# Single changes in a minibinder against a cupin domain protein

The target is a bacterial cupin type-2 domain-containing protein.

Target sequence: MMQPIPIAKTGQNFAVVDLGKFSDLHQYVFEAEEHSIKLEGKVFLKQLLNLTSAEISLNTLQPLKSIPFYHKHRLNEEIYIFIQGQGEFQVDDRVFPVCEGTVVRVDSEGERCLRNTSDGEQLNWIVIQSRAGSYRDRTIEDGYGVQKRVSWVGKQRI

Starting binder sequence: SEREKVRQILRIALHEGMMAVFSEIYAQARAYLANPNPSDADYAATVAALKEFFRLLEELDEENARER

In silico complex, binder last:
């Protein structure tokens, strides 16, 4: 069953979308219907949520499927966060296993690919792509507190 | 429009690195995306190339699976 990607709800300072379970991400497809040309198993968040500082994708590979090509980036680093399944990741001439909780940083020059090594389970992961060197703060120092008490009363439900 | 959907699919496939293994298709994709006013012939050729690309990609994935 294939479904179009939902439209986000937006406000002045936020956007939100419900994409369901990661195990169901393969249901989303972007299709040029007249030619039966489609992309499935990938959801890109930048356009969906109008992000300005990163591209983020939600990704799935079915059992024993692979990314059968290498790629690099000109300027961006990528962070791979594995959330379900088992696979192997390759960067340049090194190979290592990945599974739930594995996090990989790949610099722009790294030639990378990966594959699902399970014959029965999906491999699911998130990629965050951002300009290398752009984050200046030490950890979370950009944040600051607001001087008022939290209340859940009288808020607009959406 | 259908042409904008094809353009976006092509852009995603190109920039994720999917096409680089297939050098002729890769060059064709770059030329099409650089053209703000592609002709009907350009569009038809690009659709054909994109279909061939997805067919070849599936073949390559199947070859990799057999190496396991």
């Amino acid at each position: 069953m294939m479904q179009p990607i939902p439209i986000a709800k937006t406000g002045q300072n936020f956007a939100v979308v419900d994409l369901g379970k990661f195990s169901d991400l393969h249901q989303y497809v972007f299709e040029a219907e007249e030619h039966s040309i489609k992309l499935e198993g990938k959801v890109f968040l930048k356009q969906l949520l109008n992000l300005t500082s990163a591209e983020i994708s939600l990704n799935t590979l079915q059992p024993l499927k692979s990314i059968p090509f290498y790629h690099k980036h000109r300027l961006n680093e990528e962070i791979y966060i594995f959330i379900q399944g088992q696979g192997e990741f390759q960067v340049d001439d090194r190979v290592f296993p990945v599974c739930e909780g594995t996090v990989v940083r790949v610099d722009s020059e790294g030639e990378r690919c990966l594959r699902n090594t399970s014959d029965g389970e999906q491999l699911n992961w998130i990629v965050i792509q951002s300009r290398a060197g752009s984050y200046r703060d030490r950890t979370i120092e950009d944040g600051y507190g607001v001087q008022k008490r939290v209340s859940w009363v009288g808020k607009q439900r959406i | 429009s259908e042409r904008e959907k094809v353009r976006q699919i092509l852009r995603i496939a190109l920039h994720e690195g999917m096409m680089a293994v297939f050098s002729e298709i890769y060059a064709q994709a770059r030329a099409y995306l650089a053209n703000p006013n592609p002709s009907d012939a350009d569009y038809a050729a690009t659709v054909a190339a994109l279909k061939e690309f997805f067919r070849l990609l599936e073949e390559l994935d199947e070859e990799n699976a057999r190496e396991r």

Nothing here is measured: all structures and outcomes are computed predictions.

## Mutant 1: F to R at position 54

The predicted effect of F to R at position 54 is unfavorable for binding. In the parent, the best design so far, F54 on helix 3 rests against target I37 and L39. With arginine, the binder cannot be placed reliably, probably because a charged group is a poor partner for these aliphatic side chains. F54 stays.

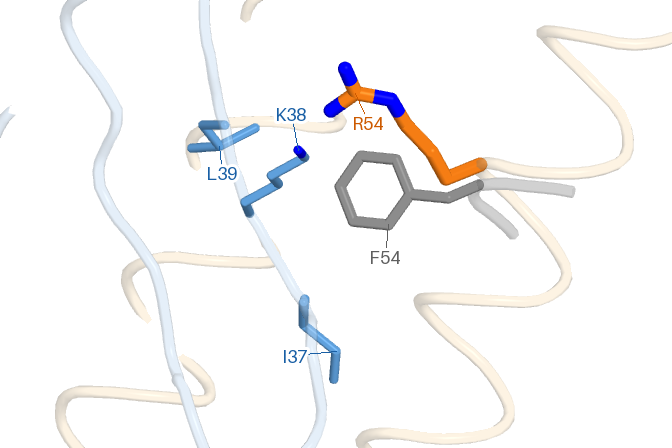
F to R at position 54, overlaid on the parent's pose, with the old side chain gray, the new one orange and target I37, K38 and L39 blue. In every panel, a dashed line is a polar contact in that particular model; the description keeps to bonds found in a majority of the models.

## Mutant 2: E to M at position 16

In the model, E to M at position 16 makes the binder less sticky toward the target. E16 on helix 1 forms a salt bridge with target K42, while the mutant has no dependable binding mode. Methionine has similar reach but no charge, which suggests that the ion pair matters. The parent keeps E16.

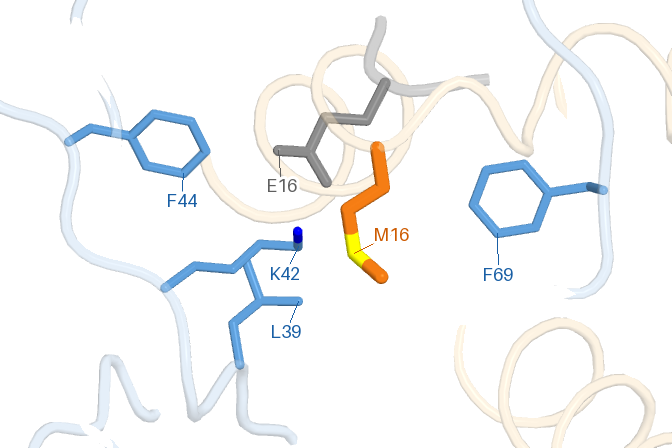
E to M at position 16, overlaid on the parent's pose, with target L39, K42, F44 and F69.

## Mutant 3: K to R at position 51

Binding is computed for K to R at position 51, which neither helps nor hurts appreciably. K51 on helix 3 hydrogen bonds to the backbone of target H35 and lies against H35 and I37. Arginine, another long side chain ending in hydrogen bond donors, reproduces these contacts. The change is not carried forward.

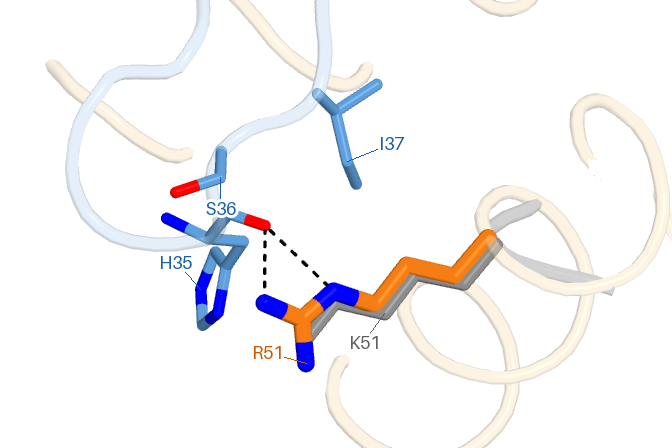
K to R at position 51, with target H35, S36 and I37.

## Mutant 4: G to L at position 17

With G to L at position 17, affinity is expected to decrease. G17, in the loop after helix 1, only grazes target F69, Y70 and H71, and the mutant's placement is uncertain. Leucine may be too bulky here, or the loop may need a backbone shape that glycine adopts more easily. G17 stays.

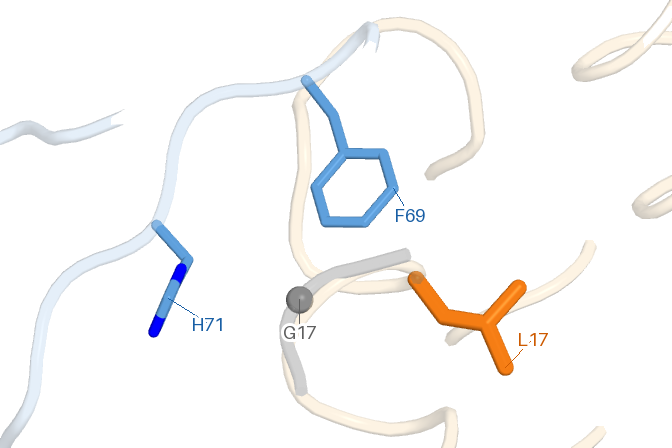
G to L at position 17, overlaid on the parent's pose, with target F69 and H71.

## Mutant 5: I to N at position 9

Versus the parent, the mutant with I to N at position 9 is predicted to bind worse. I9 on helix 1 nestles among target F30, E31, I37 and L39. No convincing complex emerges with asparagine, whose amide would likely give up water without finding good partners in this mostly nonpolar patch. The change is dropped.

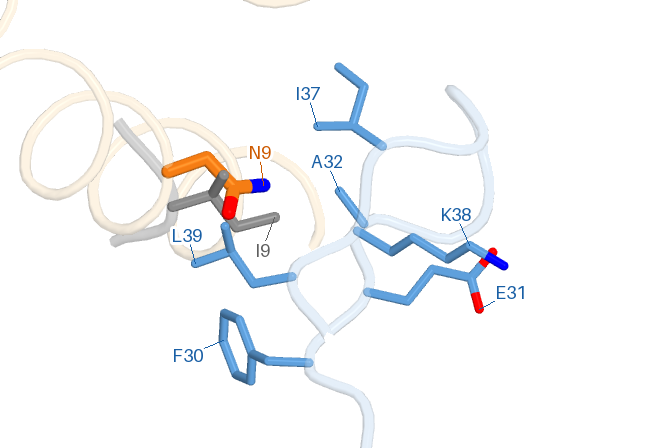
I to N at position 9, overlaid on the parent's pose, with target F30, E31, A32, I37, K38 and L39.

## Mutant 6: L to A at position 60

Introducing L to A at position 60 is predicted to leave binding about intact. L60 on helix 3 contacts target P68. Alanine touches both P68 and F69, and binder F22 also reaches target F69, so a small rearrangement may compensate for the lost bulk. The parent keeps L60.

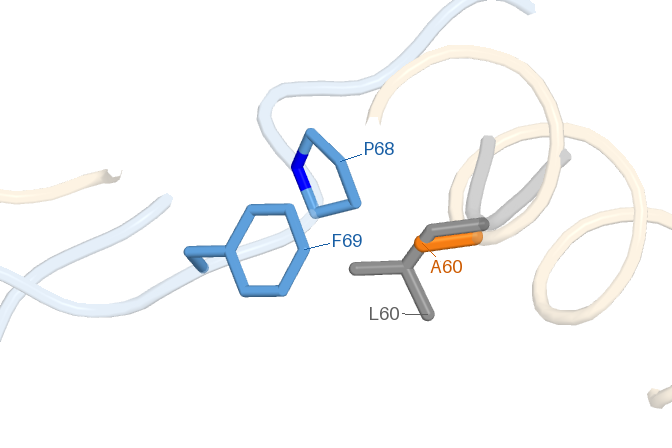
L to A at position 60, with target P68 and F69.

## Mutant 7: V to D at position 47

The modelled effect of V to D at position 47 is unfavorable for binding. V47 on helix 3 leans on target H35, and with aspartate the model settles on no clear arrangement. A nonpolar surface seems to suit this contact with the histidine better than a carboxylate does. V47 stays.

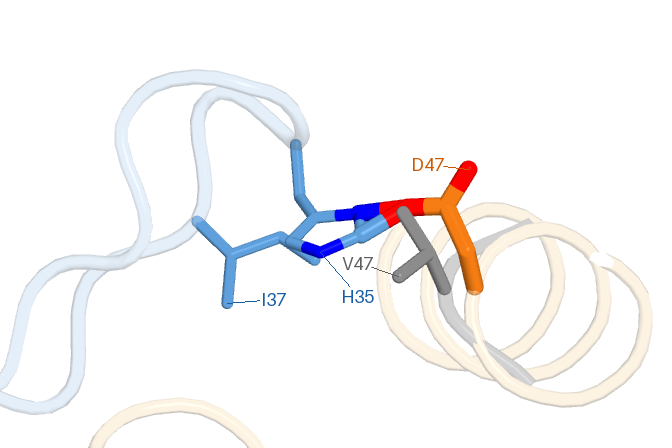
V to D at position 47, with target H35 and I37.

## Mutant 8: V to N at position 21

In the model, V to N at position 21 makes the binder far stickier toward the target. Loop residue V21 only brushes target F69, and asparagine has no lasting target contact. Elsewhere, binder I12, M18 and D61 gain packing against target F30, L39 and S66, respectively, while binder K5, I9 and K51 lose it against target F30, L39 and H35.

This exchange does not obviously explain so large a gain. Asparagine may favor a loop shape that seats the helices better. The N21 mutant becomes the parent.

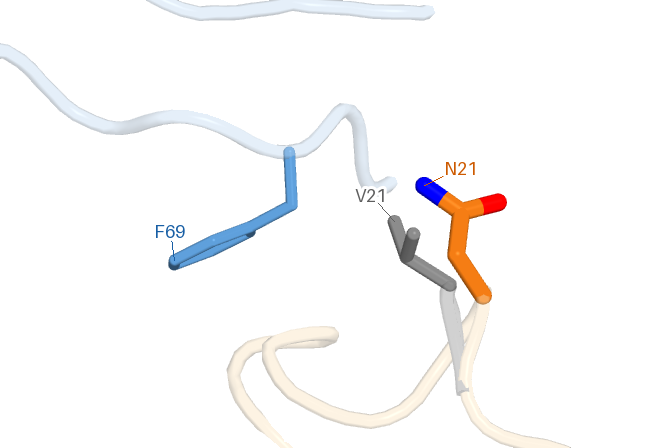
V to N at position 21, with target F69.

## Mutant 9: A to G at position 20

Binding is computed for A to G at position 20, which hurts it. Loop residue A20 lightly touches target Y70, whereas glycine holds no consistent contact. Binder E16 and K51 pick up packing against target F44 and H35, respectively, and binder D61 loses its packing against target S66. These mixed shifts offer no clear cause, and the parent is unchanged.

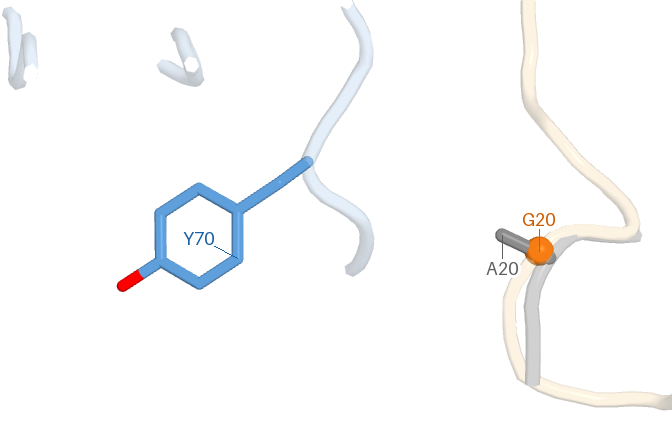
A to G at position 20, with target Y70.

## Mutant 10: Y to E at position 26

With Y to E at position 26, affinity is expected to increase. Neither residue at this helix 2 position steadily touches the target. Binder K51 regains its packing against target H35, while binder L57 loses target F69. The benefit is presumably indirect, perhaps through overall charge or helix stability. E26 joins N21 in the parent.

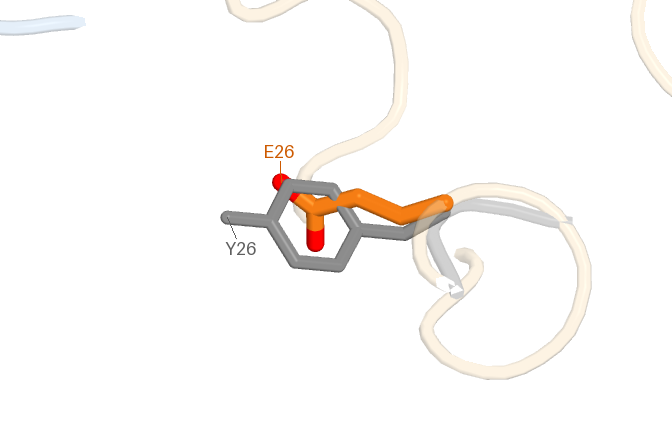
Y to E at position 26, with no target residue near enough to be drawn.

## Mutant 11: I to H at position 9

Versus the parent, the mutant with I to H at position 9 is predicted to bind far worse. In this parent, I9 contacts target F30, E31, I37 and L39, and histidine leaves the binder without a trustworthy placement. As with asparagine, a polar side chain appears unable to replace a branched hydrocarbon in this patch. I9 stays.

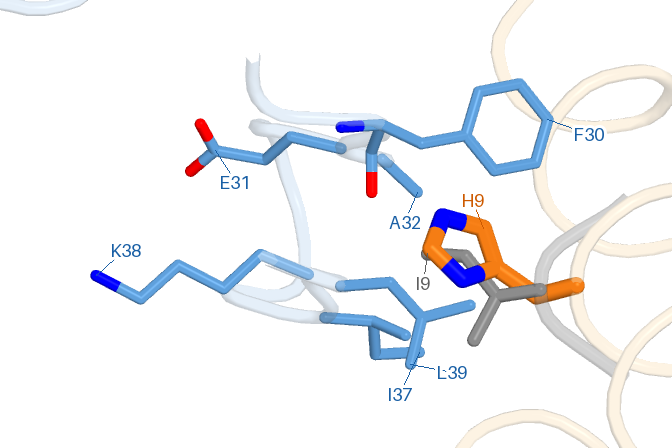
I to H at position 9, with target F30, E31, A32, I37, K38 and L39.

## Mutant 12: A to G at position 20

Introducing A to G at position 20 into the current parent is predicted to raise binding. The faint contact with target Y70 again disappears and nothing is gained elsewhere, so the contacts do not account for the result. The same change is unfavorable in mutant 9, where the binder has Y26, so any benefit of a more flexible loop may depend on the surrounding sequence. G20 is carried forward with N21 and E26.

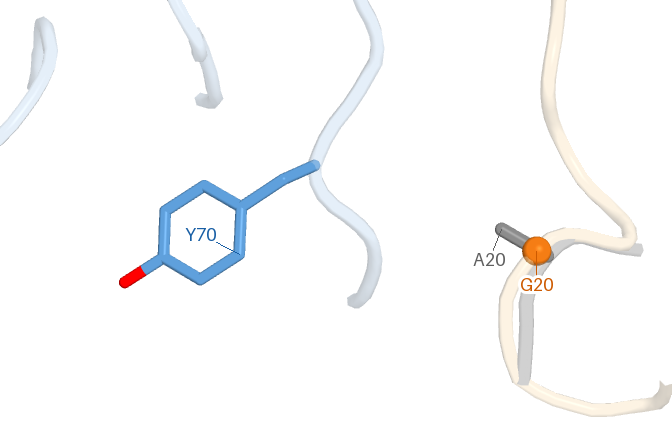
A to G at position 20, with target Y70.

## Mutant 13: N to H at position 64

The predicted effect of N to H at position 64 is unfavorable for binding. N64, late in helix 3, skims target S66 and P68, while histidine packs against P68. The closer contact leaves the loss unexplained, and shows that added packing need not improve a design. The parent keeps N64.

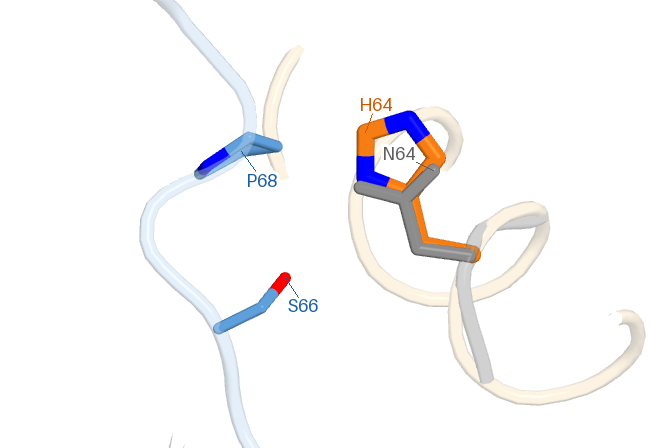
N to H at position 64, with target S66 and P68.

## Mutant 14: L to I at position 50

In the model, L to I at position 50 leaves the binder about as sticky as before. Both isomers reach from helix 3 to target I37, suggesting that this hydrophobic contact tolerates either shape. Binder R68 loses its hydrogen bond to the backbone of target L64 at no evident cost. L50 stays.

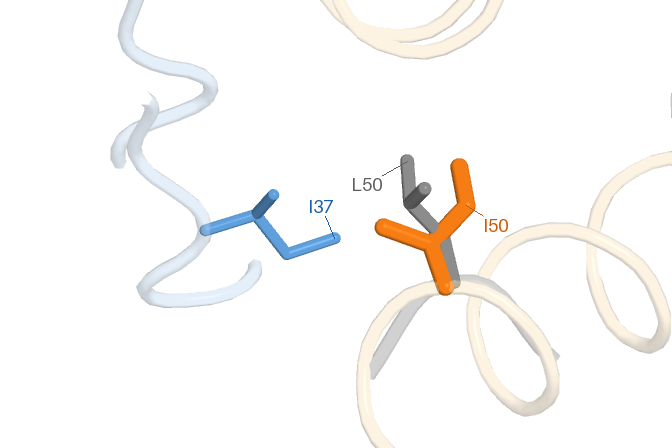
L to I at position 50, with target I37.

## Mutant 15: K to T at position 51

Binding is computed for K to T at position 51, which weakens it. Threonine loses the lysine's hydrogen bond to the backbone of target H35 and scarcely reaches H35 or I37. Since arginine preserves both the contacts and the predicted binding in mutant 3, this position seems to need a long side chain with a donor at its tip. K51 stays.

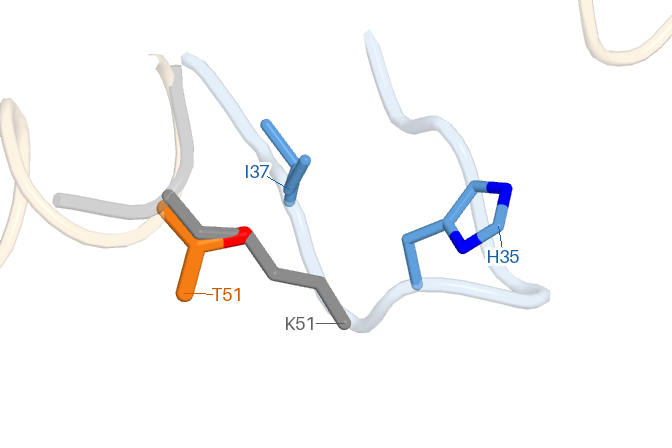
K to T at position 51, with target H35 and I37.

## Mutant 16: D to Y at position 61

With D to Y at position 61, affinity is expected to decrease. D61 on helix 3 sits against target K65, S66 and P68, forming a salt bridge with K65 and hydrogen bonds to the backbone and side chain of S66. Tyrosine retains only the packing against S66 and P68.

Binder E58 also loses its salt bridge with target K65, and binder I9 and L57 lose target L39 and P68, respectively. In return, the backbone of binder E16 hydrogen bonds to target H71, and binder L57 and N64 meet target F69 and P68. These gains apparently cannot replace the polar network, and D61 stays.

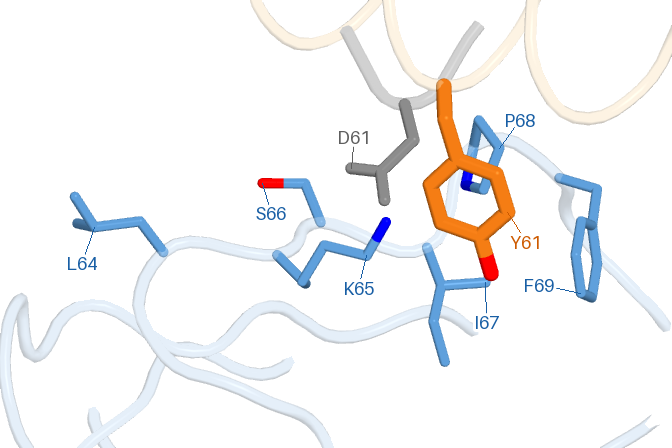
D to Y at position 61, with target L64, K65, S66, I67, P68 and F69.

## Final design

The best design overall is mutant 12, which combines A to G at position 20, V to N at position 21 and Y to E at position 26. It is predicted to bind far better than the start, with a confidently modelled interface.

Final binder sequence: SEREKVRQILRIALHEGMMGNFSEIEAQARAYLANPNPSDADYAATVAALKEFFRLLEELDEENARER

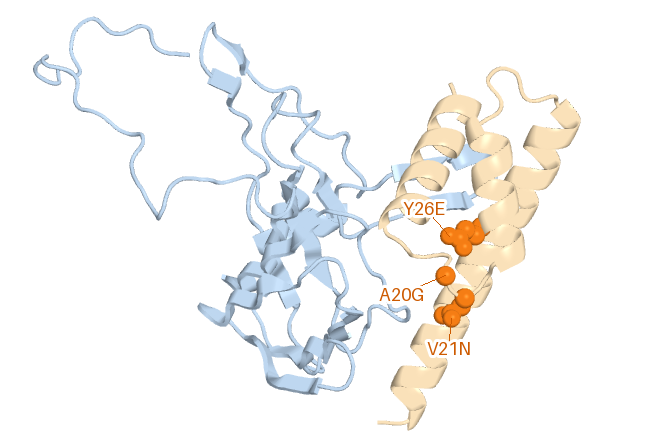
The final complex, with the target pale blue, the binder pale orange and the side chains that differ from the start as orange spheres.

## What this target wants from a binder

The predictions favor hydrophobic side chains against target F30, H35, I37 and L39: isoleucine at binder position 9, valine at 47, leucine or isoleucine at 50 and phenylalanine at 54. Around these, they favor matched polar partners: binder E16 for target K42, binder D61 for target K65 and S66, and lysine or arginine at 51 to reach the backbone of target H35. Binder position 60 accepts leucine or alanine.

Where the binder has little or no direct contact, the predictions prefer G17, N21 and E26, with G20 favored only alongside E26. They argue against polar or charged replacements at binder positions 9, 47 and 54, removing the acids at 16 and 61, a short side chain at 51, bulk at 17 and histidine at 64.